# Fitting a nanobody to a Clostridium DUF4912 domain

This site posed a problem of mixed chemistry. A helix carried acidic and basic side chains beside hydrophobic ones, while neighboring strands offered nonpolar surface, lysines and backbone groups available for hydrogen bonding. A binder had to cover the greasy patches without stranding charges away from water.

The target was a DUF4912 domain-containing protein from Clostridium: MTQYEKSNIVLMVQSAHVVFCYYNISPMTIKEFEDIYGQDSWRNSKPILKVYEVKDGITKEIETIHLDSFADNWYINLKESNLNVFVKLGRLLPTGKLVFIAASNNVTTPRDTESENIEVHYINIRGNRLD

The starting binder was a 124-residue nanobody: QVQLQESGGGLVQAGGSLRLSCAASGRAIGSFAMGWFRQAPGKEREFVAAIEWNTGSTYDADSVKGRFAISRDNAKNTVYLQMNSLKPEDTAVYYCAASHIFDERNLEKGFKYWGQGTQVTVSS

Computed backbone of the complex, before any changes:
Amino acid sequence: MTQYEKSNIVLMVQSAHVVFCYYNISPMTIKEFEDIYGQDSWRNSKPILKVYEVKDGITKEIETIHLDSFADNWYINLKESNLNVFVKLGRLLPTGKLVFIAASNNVTTPRDTESENIEVHYINIRGNRLD
Amino acid sequence: QVQLQESGGGLVQAGGSLRLSCAASGRAIGSFAMGWFRQAPGKEREFVAAIEWNTGSTYDADSVKGRFAISRDNAKNTVYLQMNSLKPEDTAVYYCAASHIFDERNLEKGFKYWGQGTQVTVSS
Repeated sequence: MTQYEKSNIVLMVQSAHVVFCYYNISPMTIKEFEDIYGQDSWRNSKPILKVYEVKDGITKEIETIHLDSFADNWYINLKESNLNVFVKLGRLLPTGKLVFIAASNNVTTPRDTESENIEVHYINIRGNRLD
Repeated sequence: QVQLQESGGGLVQAGGSLRLSCAASGRAIGSFAMGWFRQAPGKEREFVAAIEWNTGSTYDADSVKGRFAISRDNAKNTVYLQMNSLKPEDTAVYYCAASHIFDERNLEKGFKYWGQGTQVTVSS
């Protein structure tokens, strides 16, 4: 048995308003899912991604994304900057039941002003001098 | 092969406290959720508490709410059940359970890995 017995999802910051995730679904997860929910239940379920914000120790669901069935990565647009977020990967059964299979790490996106400052800072470093 | 190992059970007076531990190994490591169930003589196994590994979110059965608290130590792959204000009706075999998938709206279903159980006896 290998470490790939478990599904995983990794979340990364792209910008103040964009995070990116990539995920891997293990054969063992599919087997365990079908042991519980029945034969063919995996192929009859649909992938979803739930986006959560963490603020002052409080977790709030902020978005549900319906994924392409064959995708293994996704770019997520956020309405606000400077968010501490994580995601959960799940399967939505035809009955409406939602079953989670993996949860990501947390990330914190920069502020809009940090994005602007970062761009200006990099130009100065590359062009003329160290800051 | 044992993938969940409970400890901390025993005999305790009513009103007392115990802390159960459950260490995960093998395929139980990296579970989405871990939890505790109990089975009293002549009764069906019932849900007690669960915790999501990554988020720390907890779930409690109404019968133990306010008296029992589940927690985790990620570094040790271990979950704990702190049991306070114990009553004779809490007497049962307590089982640790783990799952790589999780339906938070049906806490009784979806736990794949099970420990051997540890006896908790609460005397009056």

All structures and binding effects here were computed, and none was measured. Numbering runs sequentially along each chain, without an antibody scheme. Each round made swaps in the binder and compared the variant with the incumbent, the best design up to then.

## The strands and the neighboring helix

Round 1 paired F32→D with K112→N and was expected to reduce affinity sharply. Binder F32, in CDR1, had rested against target K88 and the F100–A103 stretch, while binder K112, in CDR3, had formed a salt bridge with target D35. The variant could not be placed reliably. A carboxylate on that largely nonpolar surface was a plausible cause, as was the loss of the lysine's charge.

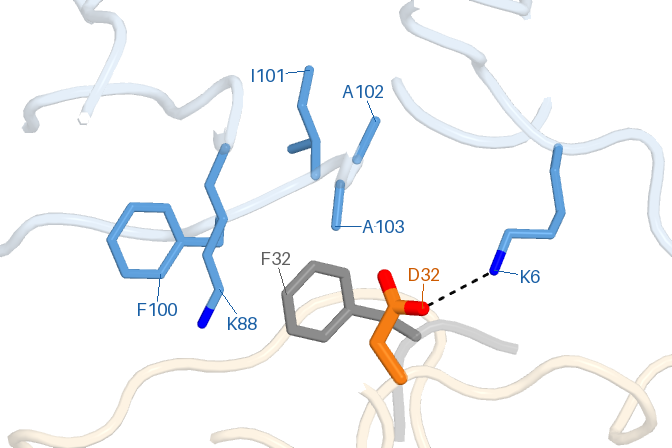
F32→D beside target K88 and F100–A103, with the old side chain gray, the new one orange and target residues blue. Throughout, dashed lines are the polar contacts of just the one model drawn; some don't hold up in repeat predictions, and the text doesn't count them.

In round 2, T55→F, I101→S and G110→P brought a large expected reduction in affinity. Binder I101 had nestled among target F33, I36, V99 and I101, binder T55 had touched target F86, and binder G110 had grazed target I36. No dependable binding mode emerged. Serine probably left the hydrophobic patch poorly covered, although the bulky ring or rigid proline could also have interfered.

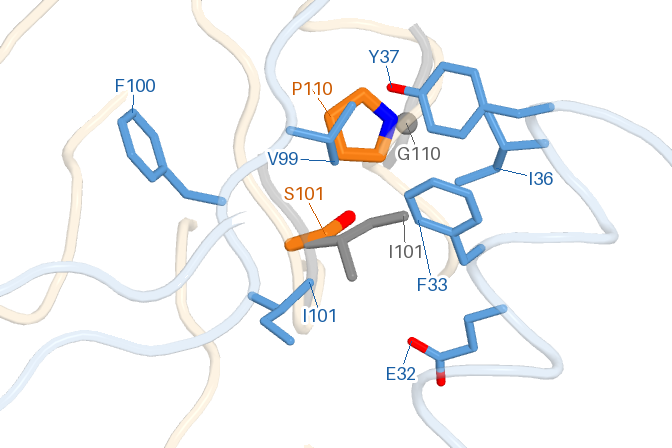
I101→S and G110→P, laid onto the earlier pose, near target F33, I36, V99 and I101.

Round 3 combined F102→I and G110→Q, which were expected to reduce affinity. Binder residue 102 kept its backbone hydrogen bond to target F100, and residue 110 still only brushed target I36. Polar contacts appeared elsewhere, but binder F32, T55 and I101 lost their packing against target K88, F86 and F33, respectively, suggesting a looser fit. The starting design remained the incumbent.

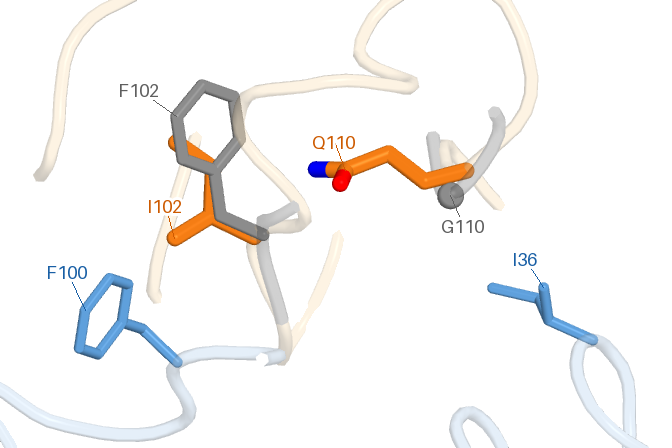
F102→I and G110→Q with target I36 and F100.

Affinity was expected to fall steeply in round 4, with R27→F, N54→L and F102→R. Binder R27 had paired with target E5, and binder N54 had hydrogen-bonded to the backbone of target A103. Neither replacement side chain could supply those polar interactions, and the arginine brought charge beside target F100. With no trustworthy pose, the causes could not be separated.

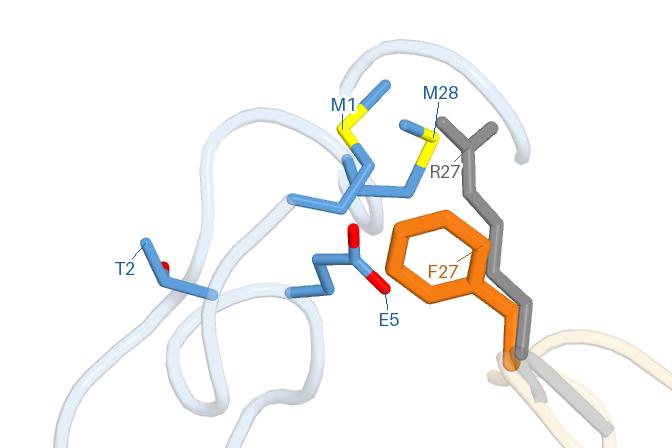
R27→F, laid onto the earlier pose, near target E5 and M28.

## CDR3 and its neighbors

Round 5 introduced I101→L and K112→R, together expected to enhance affinity. Binder L101 packed against target E32, F33 and I101, giving up the isoleucine's contacts with I36 and V99. Binder R112 retained the salt bridge to target D35, reached target I36 and no longer sat close to the like charge of target K31. Binder E104 also gained a salt bridge with target K88. These modest changes in shape seemed to seat CDR3 better, and both swaps entered the incumbent.

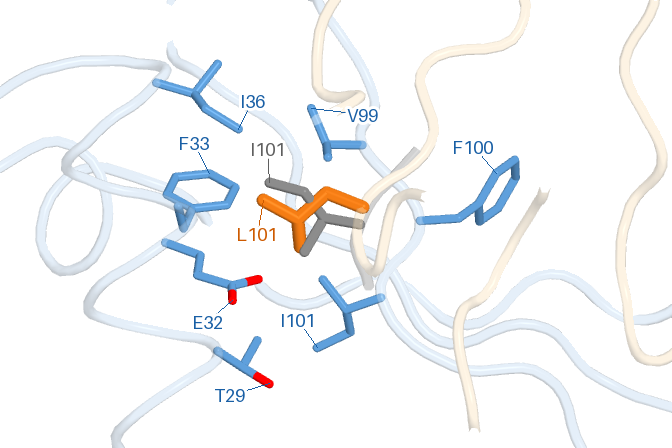
I101→L among target E32, F33, I36, V99 and I101.

For round 6, F32→W and K109→R were expected to reduce affinity greatly. Binder K109 had lain against target I36 and Y37, and binder F32 had occupied its strand site. Both swaps preserved chemical character, yet no convincing complex was modelled. The larger indole may have been too big for the phenylalanine's space, though this was never tested alone.

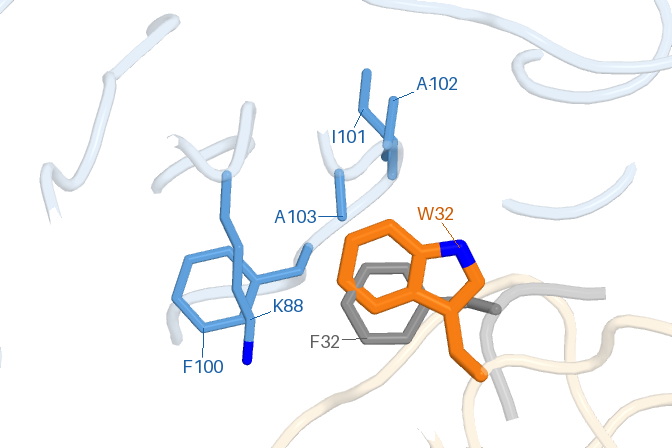
F32→W beside target K88 and F100–A103.

Round 7, D103→T with Y113→R, also gave a large expected drop in affinity. The swaps removed the aspartate that had paired with target K97 and the tyrosine hydroxyl that had bonded to target E32. Arginine could in principle have suited that glutamate, but the variant's placement was too uncertain to show what it did.

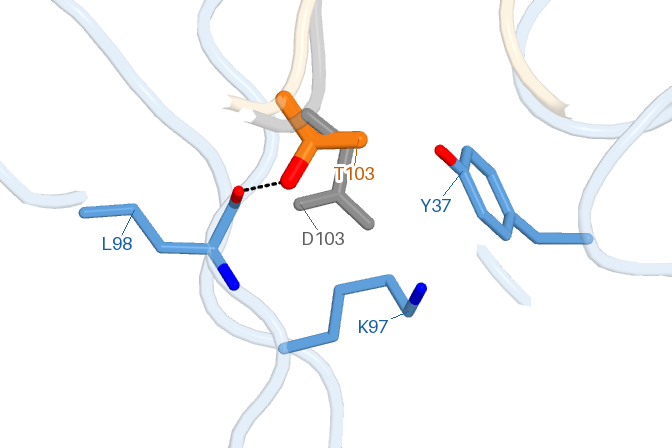
D103→T near target Y37, K97 and L98.

## The acidic patch and the strand edge

G26→D and H100→R, in round 8, were expected to enhance affinity. Binder H100 had packed against target Y4. Arginine instead formed salt bridges with target E5 and E32, hydrogen-bonded to the E5 backbone and lay against target M28. Binder A28 and S31 picked up target E5 and K6. Binder D26 made no lasting contact, so the long, positive arginine was the likelier contributor. Both swaps were carried forward.

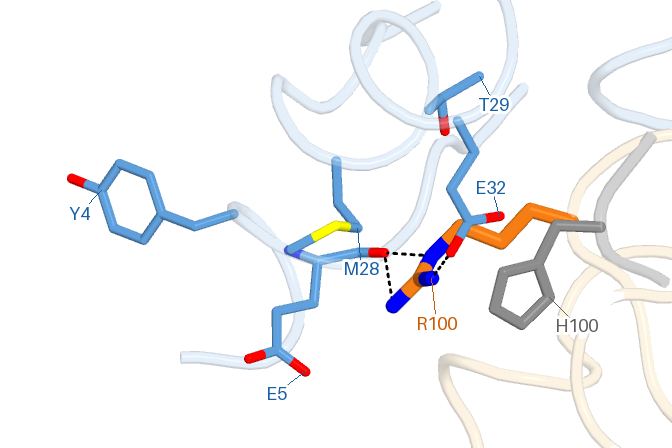
H100→R among target Y4, E5, M28 and E32.

Round 9 tried R100→K and D103→M, and a severe reduction in affinity was expected. Lysine kept the charge but lacked the broad guanidinium group that had linked target E5 and E32. Methionine could not form the salt bridge to target K97. Either loss might have mattered, and no reliable pose was available to distinguish them.

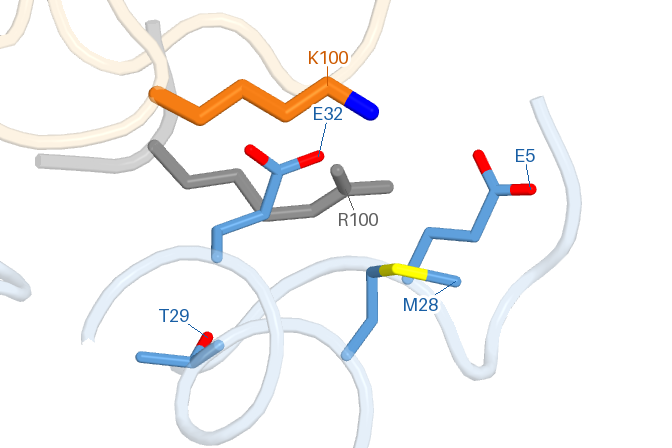
R100→K near target E5, M28 and E32.

With D26→G, F102→Y and E104→P, round 10 was expected to reduce affinity substantially. Binder residue 26 stayed clear of the target, and Y102 kept the backbone bond to target F100. Proline still touched target F100 but gave up the glutamate's salt bridge with target K88, and binder A28 and S31 lost their contacts. The missing charge and a constrained backbone were possible explanations, alongside the tyrosine.

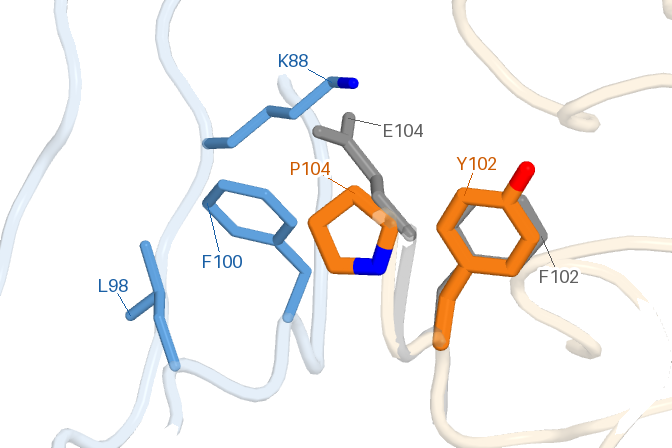
F102→Y and E104→P beside target K88, L98 and F100.

Round 11 made E52→V, T55→L and R100→K, which were expected to reduce affinity. Binder V52 could not pair with target K88 as the glutamate had. Binder K100 held on to target E32 and M28 but lost target E5. Leucine at 55 added packing on target A103 to that on F86, apparently too little to offset the lost polar contacts.

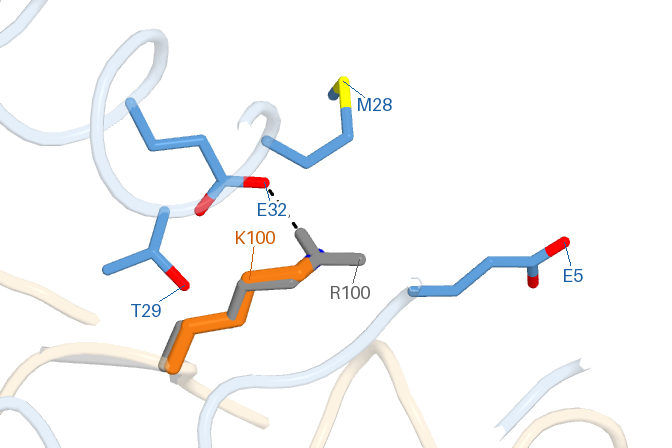
R100→K with target E5, M28, T29 and E32.

A large reduction in affinity was expected from round 12's N54→S, F102→Y and Y113→L. Binder S54 bonded to target K88 in place of the A103 backbone, L113 lost hold of target E32, and binder E104 no longer paired with K88. Binder Y102 added packing on target F100, and binder E104 gained a backbone bond to target L98, but these evidently did not compensate.

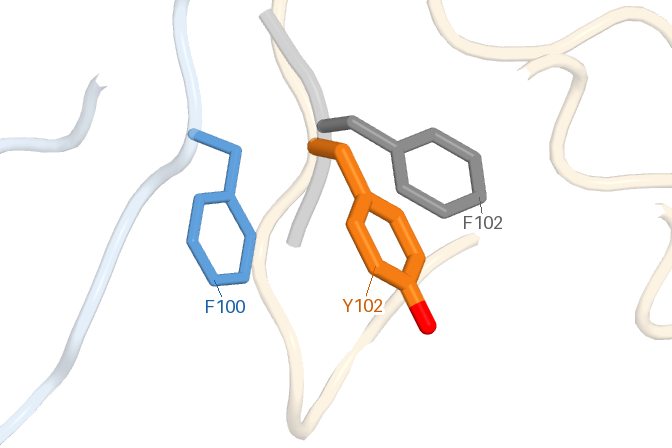
F102→Y beside target F100.

## The helix flank and CDR2

Round 13 joined L101→F to R112→A and was expected to reduce affinity markedly. Binder F101 spread further, reaching target T29, I36 and Y37, whereas A112 abandoned target E32, D35 and I36. Binder R100 also lost its bond to the target E5 backbone. The ring may have displaced its neighbors, or the alanine may have left the helix uncovered; broader contact at one position did not ensure a better design.

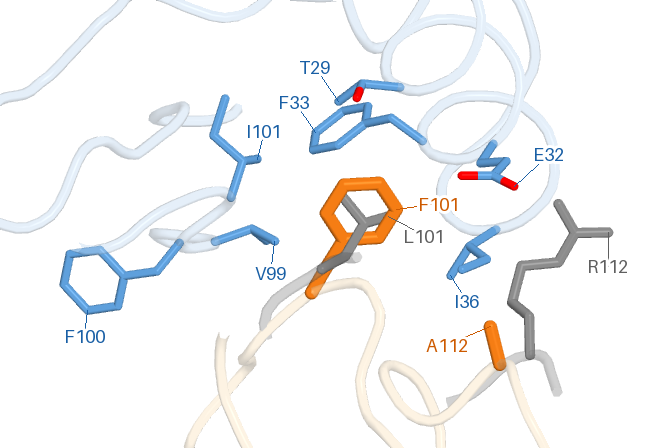
L101→F and R112→A near target E32, F33, I36, V99 and I101.

In round 14, A28→T, K109→T and R112→Y were expected to enhance affinity. Binder Y112 kept the packing along target E32, D35 and I36 and hydrogen-bonded to both K31 and D35. Its neutral hydroxyl, able to donate and accept, plausibly suited these opposite charges better than arginine, which had come to sit near K31. Binder T28 reached target K6 as well as E5. The gain came although binder T109 left the interface and binder D103 lost target K97. All three swaps joined the incumbent.

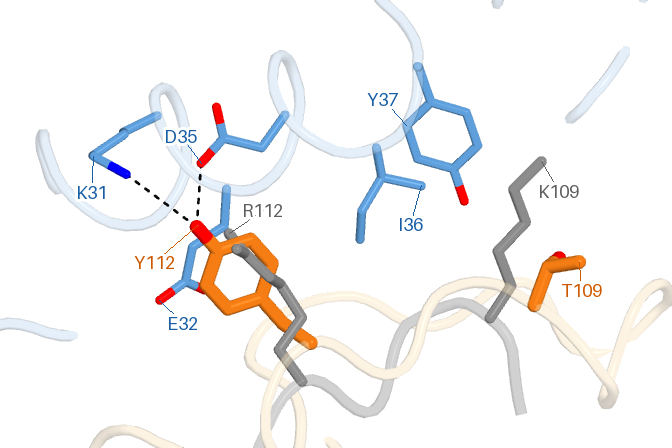
R112→Y and K109→T along target K31, E32, D35, I36 and Y37.

Round 15 placed N54→W, T55→W and Y59→W in CDR2, with an expected reduction in affinity. Binder W54 traded the hydrogen bond to target A103 for packing on A102 and A103, W55 only skimmed target F86 and N106, and W59 made no persistent contact. The binder shifted, its T28 losing target E5 and K6 and its F32 losing target K88. The added bulk probably pushed it out of place.

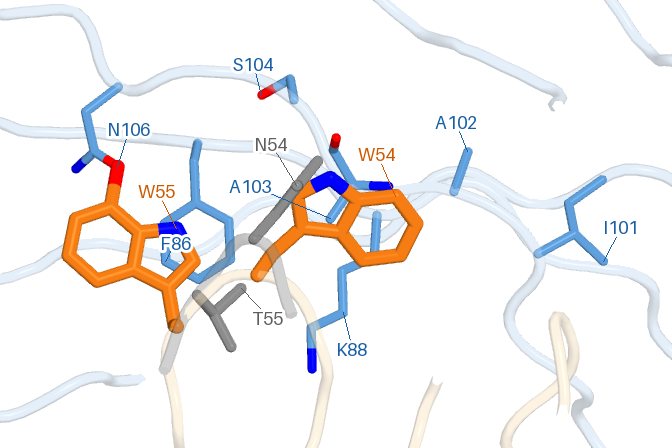
N54→W and T55→W near target F86, K88, A102, A103 and N106.

E52→L, T55→S and F102→Y made up round 16 and were expected to reduce affinity heavily. Binder L52 lost the salt bridge to target K88, and S55 no longer touched target F86. Binder Y102 packed on target F100 and binder D103 regained target K97, but the same CDR1 contacts vanished as in round 15. Weakened CDR2 anchoring was one possible cause.

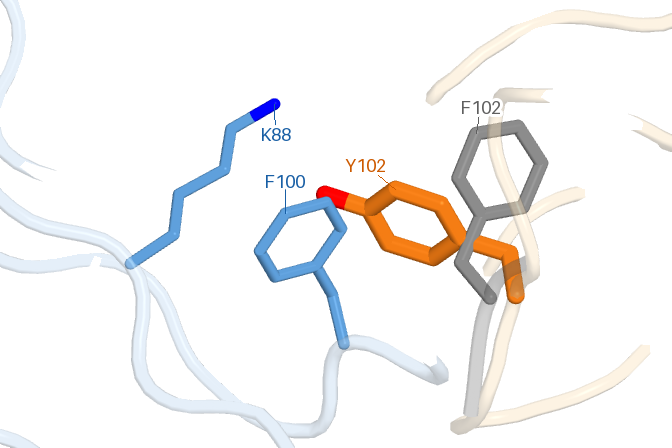
F102→Y with target K88 and F100.

## What this target wants

The round 14 design was the best overall, with a confidently modelled interface and a large expected enhancement in affinity over the start. It carried G26→D, A28→T, H100→R, I101→L, K109→T and K112→Y.

Its sequence was: QVQLQESGGGLVQAGGSLRLSCAASDRTIGSFAMGWFRQAPGKEREFVAAIEWNTGSTYDADSVKGRFAISRDNAKNTVYLQMNSLKPEDTAVYYCAASRLFDERNLETGFYYWGQGTQVTVSS

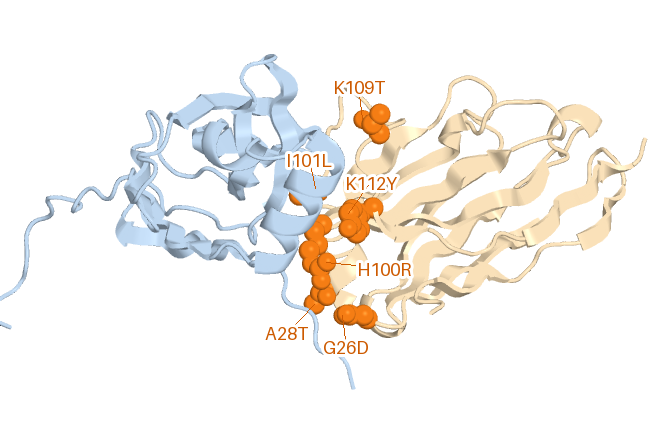
The final complex, with the target pale blue, the binder pale orange and side chains differing from the start as orange spheres.

Along the helix, the predictions favored arginine at binder 100 to span target E5 and E32, and a medium-sized aliphatic residue at binder 101 against target F33 and V99. They favored tyrosines at binder 112, between target K31 and D35, and at 113, bonded to target E32.

On the strands, they favored phenylalanine at binder 32 and 102, the latter pairing its backbone with target F100, and glutamates at binder 52 and 104 around target K88. Binder N54 suited the target A103 backbone, T55 suited target F86, and small T28 and S31 fitted beside target K6. Contacts from binder 103 and 109 appeared dispensable.

The predictions disfavored variants that stripped the acids from around target K88, shortened binder 100 to lysine, crowded CDR2 with tryptophans, or replaced the binder's F32 or F102. Because swaps always came in groups, these preferences remained inferences about individual positions.